Our target is a DUF4168 domain-containing protein from Flavobacterium: MLKKLHYTLLLIVILCSTVLHAQEKSTISSPISSDEITTFMNIYEYKLNHSFDIATSLLNAAQQTTISEERMATILTAQFNGDDMQLTTTEKEEFEKIKAIMEKDRMINQVALDSFITKNKMKLSRYEEIENYFHNNDSFQNKVAQLYNQKTN

Our starting design is a 68-residue minibinder: MDFFDYLIEEAIEQLKELKRMERFIEKLGGGKGKDKWEKYLRSRFEKLEEFVDPFHEAYKSYKKEERQ

Computed backbone of the complex, before any changes:
Amino acid sequence: MLKKLHYTLLLIVILCSTVLHAQEKSTISSPISSDEITTFMNIYEYKLNHSFDIATSLLNAAQQTTISEERMATILTAQFNGDDMQLTTTEKEEFEKIKAIMEKDRMINQVALDSFITKNKMKLSRYEEIENYFHNNDSFQNKVAQLYNQKTN
Amino acid sequence: MDFFDYLIEEAIEQLKELKRMERFIEKLGGGKGKDKWEKYLRSRFEKLEEFVDPFHEAYKSYKKEERQ
Repeated sequence: MLKKLHYTLLLIVILCSTVLHAQEKSTISSPISSDEITTFMNIYEYKLNHSFDIATSLLNAAQQTTISEERMATILTAQFNGDDMQLTTTEKEEFEKIKAIMEKDRMINQVALDSFITKNKMKLSRYEEIENYFHNNDSFQNKVAQLYNQKTN
Repeated sequence: MDFFDYLIEEAIEQLKELKRMERFIEKLGGGKGKDKWEKYLRSRFEKLEEFVDPFHEAYKSYKKEERQ
């Protein structure tokens, strides 16, 4: 049992080295085709129009607790102002429940995005690679903008 | 506190994404897609603003009083 833990730690070190080596390359692993750019833009538009809605998630999660909307607004305002907040033990537990529900809502949102990516016949890893390249490559952003403008809607 | 940090970190990540959208909209320039993407940005900003507005209004009131 303890021997498996040491072996697992060694595997983690090896995997971290491999991931670190790959992360040092901010280049694309293979050229991005025009069809891939079109697919990327469809997915990127979907992602930006189906973002995780913090306000709605918080309010819905709070409704599953004993914390009223009024009390929630008071607590959040006090937190922003840096006021010492007197939370009951029950309220602290309810906030952990709210956080867990919101993390689940974010996961559901991510699963929907992942499904949309694969429905558009792009591997998740390829989408992530193209998106990272897009965010970090000005020339590619220009190419995507040019192509998008040519293909109305 | 841990919960508050969670909310703030999520809001910060969404603001970073909105900034990336703004940079892309600049590259669309006078192209056909610019108006469409500006609508997307405005819609996203309004939803995020709905979340952070209570904090922002309280902060502005606090800063005003502190300056006295």

The site is long and mostly helical. At one end, binder Phe3 lies against target Phe95 and Ile98. In the middle, both binder helices pass target Ile54. At the other end, binder Phe24 and Trp37 meet the surface around target Met41. Every structure and outcome here is computed, so take them as educated guesses rather than measurements.

## Step 1: Positions 14, 36, 47 and 55

In terms of predicted binding, the set Q14L, K36R, K47H and F55V is neither a gain nor a loss, so the start remains the running best. Binder Leu14 cannot keep glutamine's hydrogen bond to the target backbone, and the small Val55 lets go of target Leu76 and Phe80. The pose shifts, but binder Arg36 keeps the salt bridge to target Glu45 and adds a hydrogen bond to Tyr148, perhaps compensating.

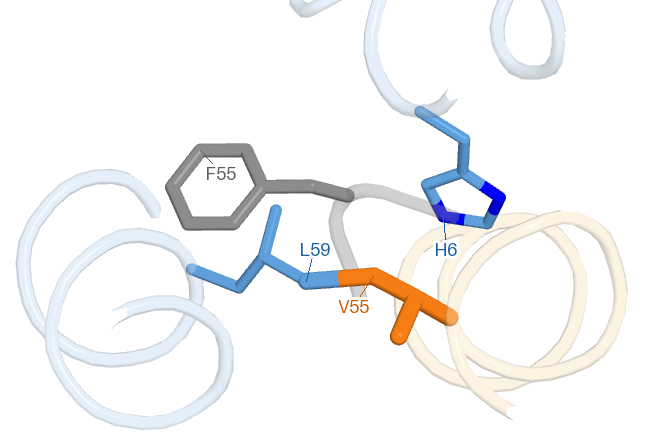
F55V near target His6 and Leu59, with the old binder overlaid on the new pose (old side chain gray, new orange, target residues blue). Here and below, any dashes link polar atoms that lie close in one sampled model; only those that persist from model to model count as bonds in the text.

## Step 2: Positions 1, 17, 32 and 44

In the presence of M1F, E17L, K32H and R44K, modelled binding appears diminished. Yet binder Phe1 finds target Ile75 and Phe95, binder Leu17 settles against target Tyr44 and Leu48, and the hydrogen bond to target Ser51 survives. The contacts don't explain this loss.

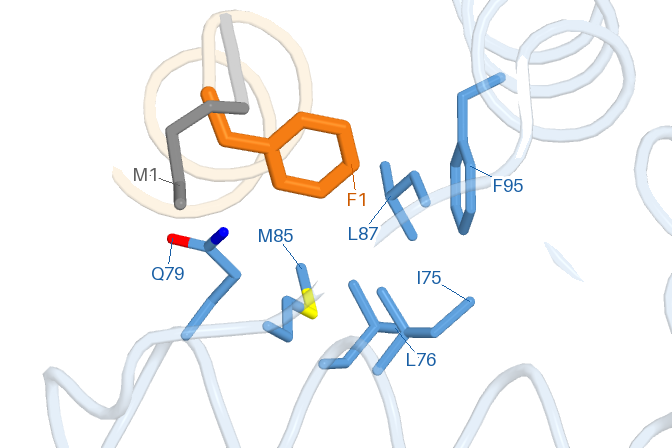
M1F among target Ile75, Gln79, Leu87 and Phe95.

## Step 3: Positions 7, 36, 48 and 51

L7A, K36W, L48F and F51V are predicted to render the binder less potent than the running best. Binder Ala7 no longer reaches target Met102, binder Val51 loses target Ile54 and Leu58, and the pose moves. Shrinking these hydrophobic side chains plausibly costs more than the binder's new Trp36 recovers against target Leu48 and Tyr148.

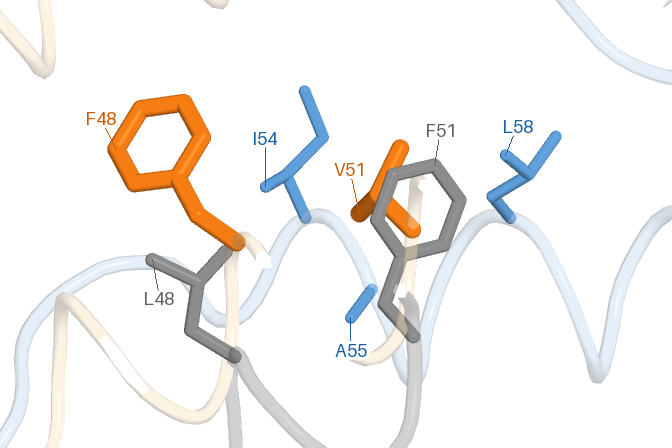
F51V and L48F with target Ile54, Ala55 and Leu58.

## Step 4: Positions 3, 20, 48 and 55

The thing to know about F3K, R20K, L48M and F55Q is that together they weaken the computed interaction. In a shifted pose, binder Lys3 gains a salt bridge to target Glu96 but abandons Ile98, Lys99 and Met102. A charge may suit that largely hydrophobic patch poorly. Binder Gln55 also loses its contacts, although a similar loss is tolerated in step 1.

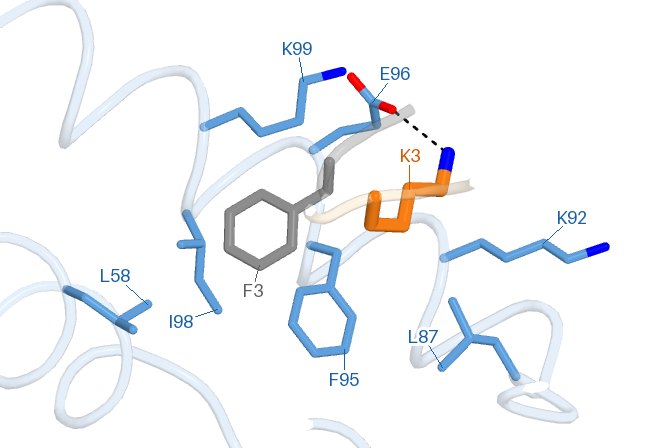
F3K with target Phe95, Glu96, Ile98 and Lys99.

## Step 5: Positions 3, 4, 44 and 59

My guess, from the prediction, is that F3L, F4I, R44N and Y59I leave binding unchanged. Binder Leu3 covers most of the old patch, and binder Ile4 reaches target Leu76 and Phe80, suggesting that aliphatic side chains can stand in for these rings. Binder Asn44 still hydrogen-bonds to target Ser51. A tie leaves the running best in place.

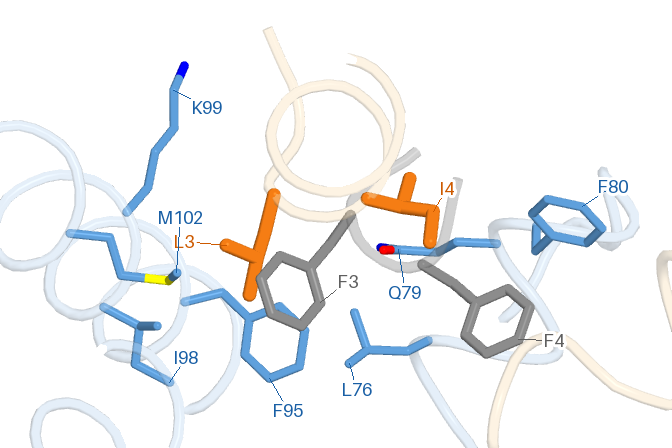
F3L and F4I with target Leu76, Phe80, Phe95 and Ile98.

## Step 6: Positions 20 and 48

Under R20L and L48S, the interface is expected to become weaker. Binder position 20 still rests on target His135, and binder Leu48 has little contact to lose. The pose does shift, as it has whenever that leucine is replaced, so it may help support the binder's own helices.

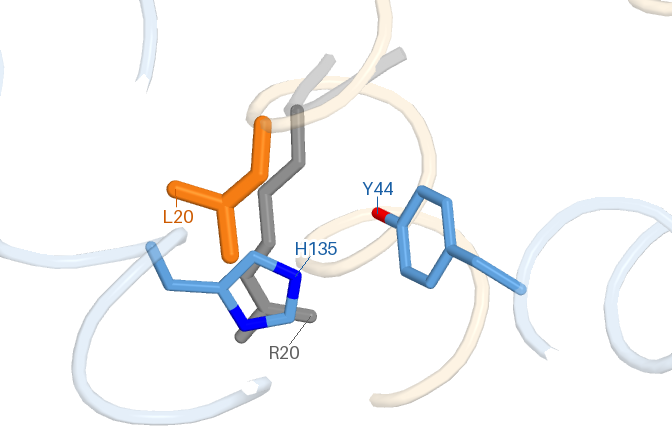
R20L with target Tyr44 and His135.

## Step 7: Positions 6 and 44

For predicted binding, Y6R with R44V is a setback from the running best. Binder Tyr6 lies across target Lys99, Met102 and Glu103; arginine gives that up and brings a positive charge near target Arg106. Binder Val44 has no polar group to offer target Ser51, and the pose changes. Either replacement could be responsible.

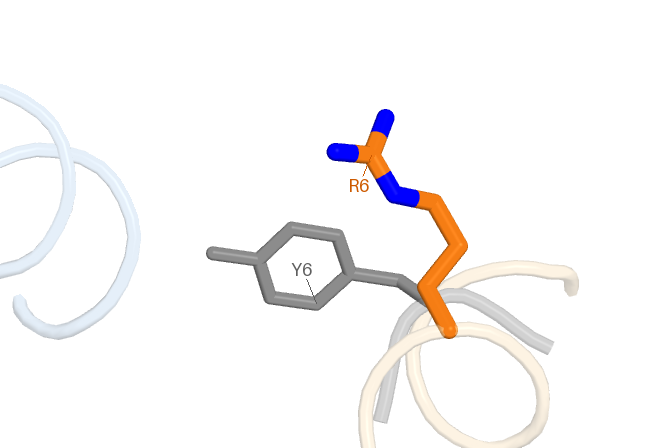
Y6R, with the old binder overlaid on the new pose and no target residue close enough to draw.

## Step 8: Positions 2, 20, 43 and 54

With D2T, R20H, S43Y and P54I present, modelled binding appears enhanced, and all four enter the running best. Binder Pro54 only grazes the target, whereas isoleucine nestles against target Ala55, Leu58 and Leu59. Removing a proline may also steady the second helix. Binder Thr2 picks up target Gln79, binder His20 stays on target His135, and binder Tyr43 makes no lasting contact. We can't assign the gain to any one replacement.

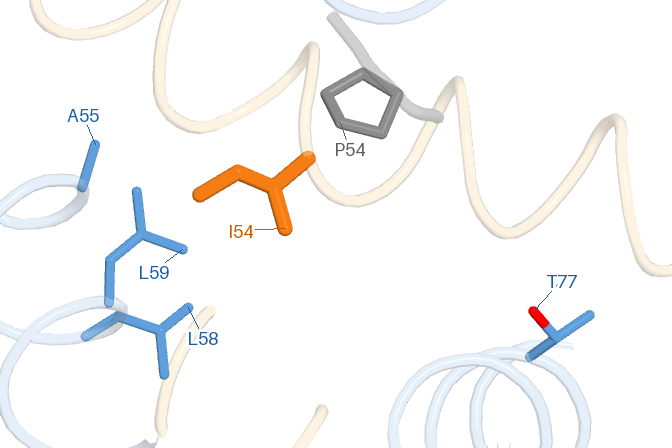
P54I with target Ala55, Leu58, Leu59 and Thr77.

## Step 9: Positions 33, 51, 54 and 62

G33L, F51I, I54F and Y62K may, by this prediction, make the binder less potent. The pose shifts, with binder Phe54 leaving the isoleucine's patch for target Met72, Ala73 and Leu76. Binder Ile51 loses target Ile54, and binder Lys62 loses target Thr77 and Asp83. Perhaps shape matters along this helix as well as hydrophobicity.

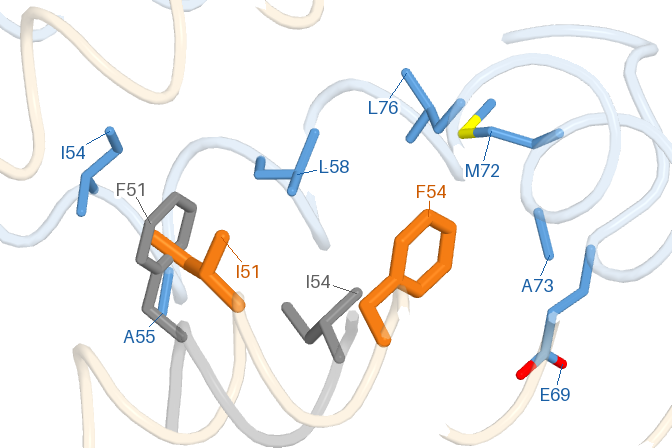
I54F and F51I with target Ile54, Ala55, Met72, Ala73 and Leu76.

## Step 10: Positions 3, 6, 28 and 54

The point about F3W, Y6R, L28V and I54N is that they leave the predicted interaction about where it is. Binder Trp3 holds the patch around target Phe95, and binder Val28 keeps target Ala145 and Tyr148. The binder's Arg6 and Asn54, though, both fall out of contact. Either something compensates, or those positions matter less than steps 7 and 8 suggest.

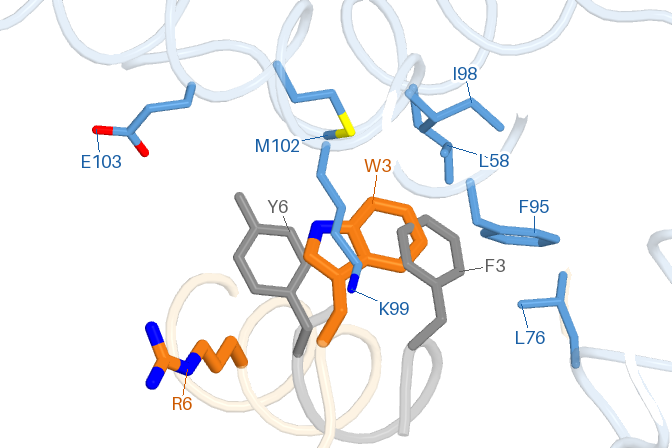
F3W and Y6R with target Phe95, Ile98, Met102 and Glu103.

## Step 11: Positions 10 and 59

My reading is that E10L and Y59Q strengthen predicted binding, and both are carried forward. Binder Glu10 forms a salt bridge with target Arg106; leucine instead lies against that arginine while staying on target Ile54. A nonpolar side chain may suit this spot because burying a carboxylate means stripping away its water. Binder Gln59 only brushes the target, making Leu10 the likelier contributor, though it isn't tested alone.

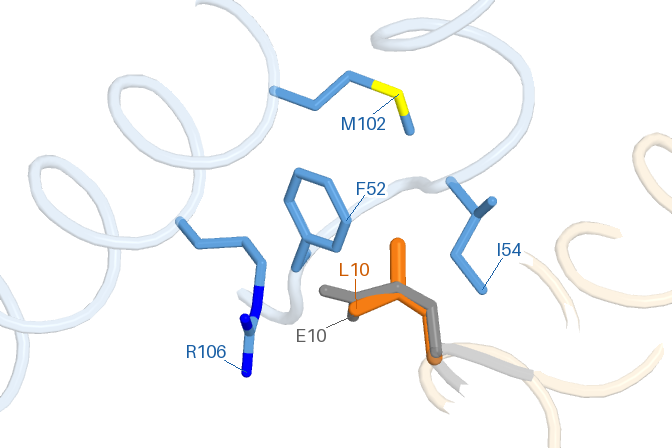
E10L with target Phe52, Ile54, Met102 and Arg106.

## Step 12: Positions 3 and 4

Under F3L and F4I, the modelled interface becomes neither stronger nor weaker, so the phenylalanines stay. Binder Leu3 retains its neighbours except target Leu58, and binder Ile4 retains target Gln79 and Phe80. The hydrogen bond to Gln79 comes from the binder's backbone and survives the swap. As in step 5, the rings seem optional.

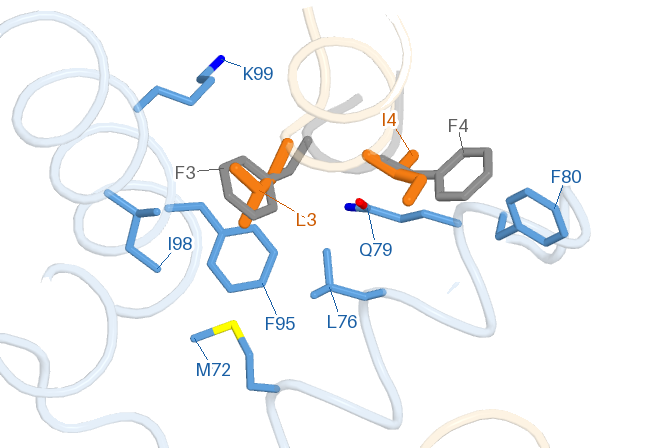
F3L and F4I with target Leu76, Gln79, Phe80 and Phe95.

## Step 13: Positions 37 and 52

In terms of computed binding, W37R with V52R is a large move backward from the running best. Binder Trp37 spreads its ring over target Met41, Tyr44, Leu48 and Tyr148. Arginine keeps the hydrogen bond to Tyr148 and adds a salt bridge to target Glu45, but loses most of that packing. This suggests that the broad hydrophobic face is what counts, although binder Arg52, now a charge beside target Leu9, may share the blame.

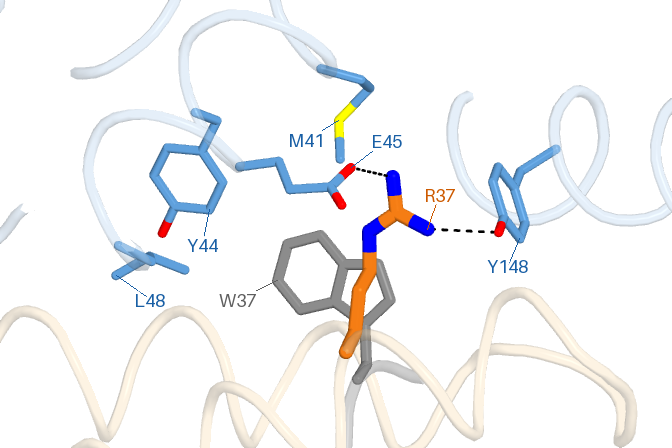
W37R with target Met41, Tyr44, Glu45, Leu48 and Tyr148.

## Step 14: Positions 23 and 50

In the presence of R23A and E50D, predicted binding appears unaffected. Binder Ala23 gives up a hydrogen bond to the backbone of target His135, apparently at little cost. Binder Asp50 is shorter than glutamate but still negative and still near target Asp53, so any repulsion probably persists.

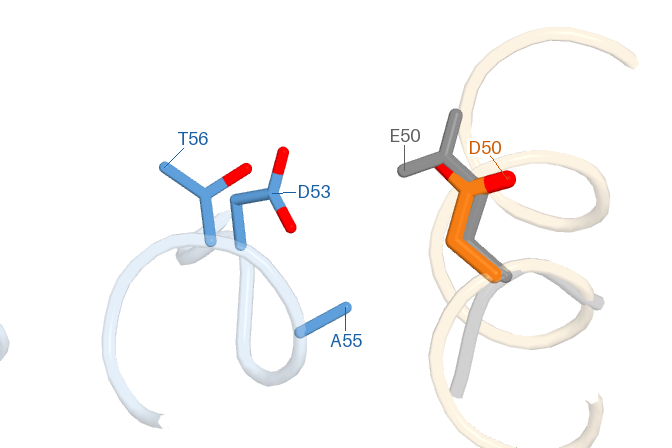
E50D with target Asp53, Ala55 and Thr56.

## Step 15: Positions 6, 24, 58 and 62

Y6N, F24Y, A58L and Y62M are expected to render the binder less potent. Binder Tyr24 touches the same hydrophobic pocket as phenylalanine, though its hydroxyl could carry a burial cost. The visible losses lie elsewhere: the binder's Asn6 and Met62 drop the packing and hydrogen bonds their tyrosines provide, and its Leu58 slips off target Ala73. These may add up.

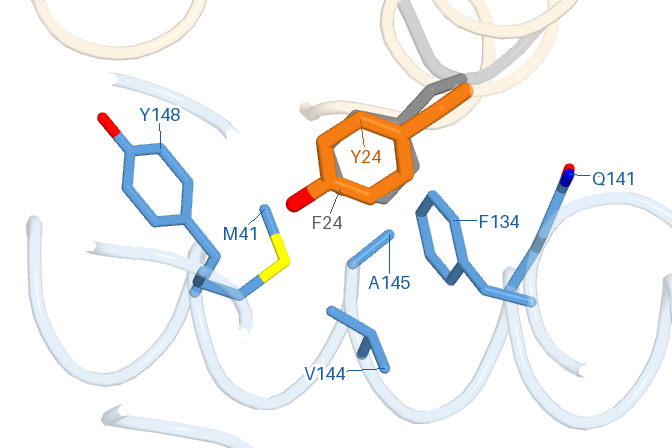
F24Y with target Met41, Phe134, Val144 and Ala145.

## Step 16: Positions 3, 10, 42 and 44

The thing to know about F3Y, L10N, R42N and R44Q is that they greatly weaken the predicted interaction. Binder Asn10 loses target Arg106 and sets a polar amide against target Ile54, which fits a nonpolar preference there. But binder Tyr3 keeps its patch, binder Gln44 still bonds to target Ser51, and position 42 has little to lose. The contacts don't fully explain so large a drop.

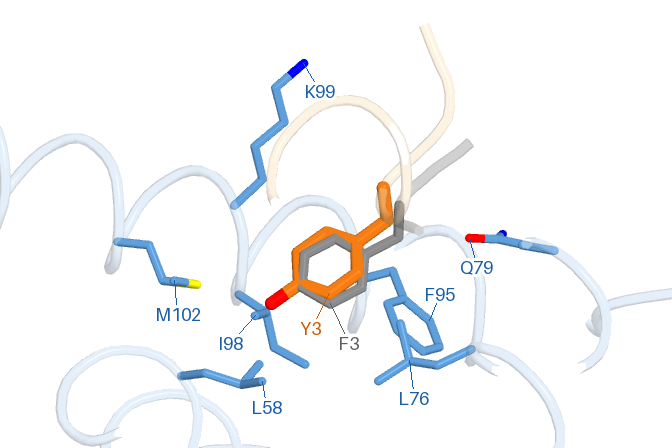
F3Y with target Leu58, Leu76, Phe95 and Ile98.

## Step 17: Positions 8, 52, 59 and 62

My guess, from the modelling, is that I8L, V52I, Q59P and Y62G leave binding unchanged. The first three positions hardly meet the target. Binder Gly62 loses tyrosine's contacts with target Thr77 and Asp83, and the pose moves. Losing that tyrosine is therefore a doubtful sole explanation for steps 9 and 15.

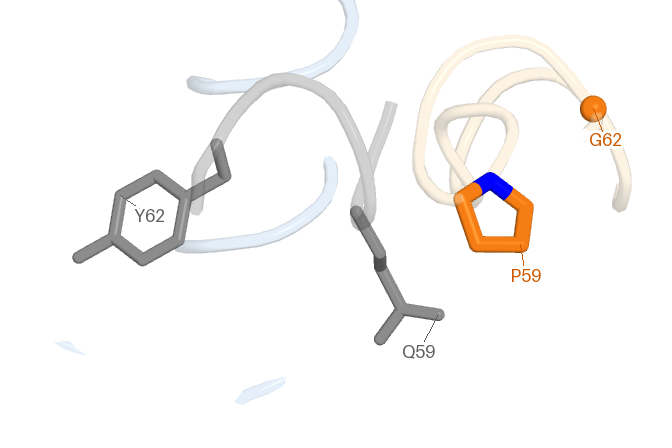
Y62G and Q59P, with the old binder overlaid on the new pose and no target residue close enough to draw.

## Step 18: Positions 40 and 42

Under Y40I and R42K, the computed interface stays about as strong. Binder Ile40 trades target Glu45 for Leu48 while keeping Asn49, plausibly an even exchange. Binder Lys42 preserves the positive charge and makes no lasting contact.

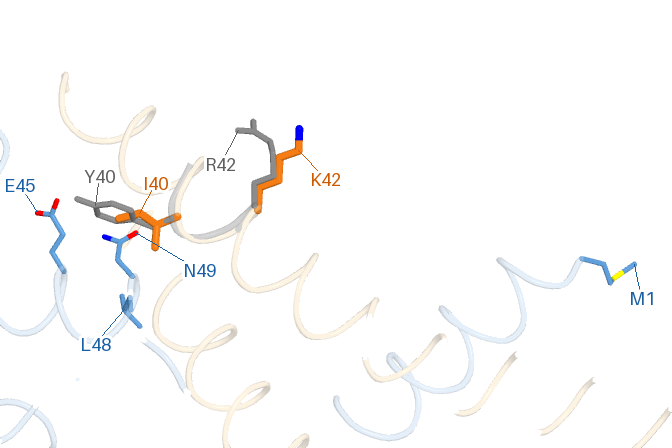
Y40I and R42K with target Met1, Glu45, Leu48 and Asn49.

## What this target wants

The overall best carries D2T, R20H, S43Y and P54I from step 8, plus E10L and Y59Q from step 11. It is predicted to bind far better than the start, with a confidently modelled interface.

Here is its sequence: MTFFDYLIELAIEQLKELKHMERFIEKLGGGKGKDKWEKYLRYRFEKLEEFVDIFHEAQKSYKKEERQ

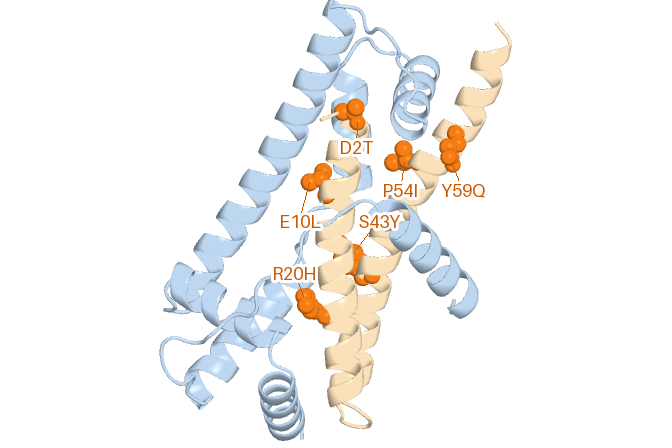
The whole final complex, with the target pale blue, the binder pale orange and the side chains that differ from the start as orange spheres.

Because replacements always come in groups, each preference is an inference. Most clearly, the predictions favor tryptophan at binder position 37, against target Met41, Tyr44, Leu48 and Tyr148, and leucine at binder position 10, against target Ile54 and Arg106.

They also favor a hydrophobic side chain at binder position 3, where phenylalanine, leucine and tryptophan all serve, and keeping the binder's Leu7, Leu48 and Phe51. Binder Phe24 occupies the pocket at target Phe134 and Val144, though it is little tested. The binder's Tyr6 and Ile54 add packing, with mixed evidence that they are needed, while its positions 4, 23, 40 and 62 tolerate some change.

The predictions disfavor sets that shrink the central hydrophobic side chains or put charged or small polar residues at binder positions 3, 10 and 37. At each of those three, a design with nonpolar packing is predicted to outdo one that offers a salt bridge.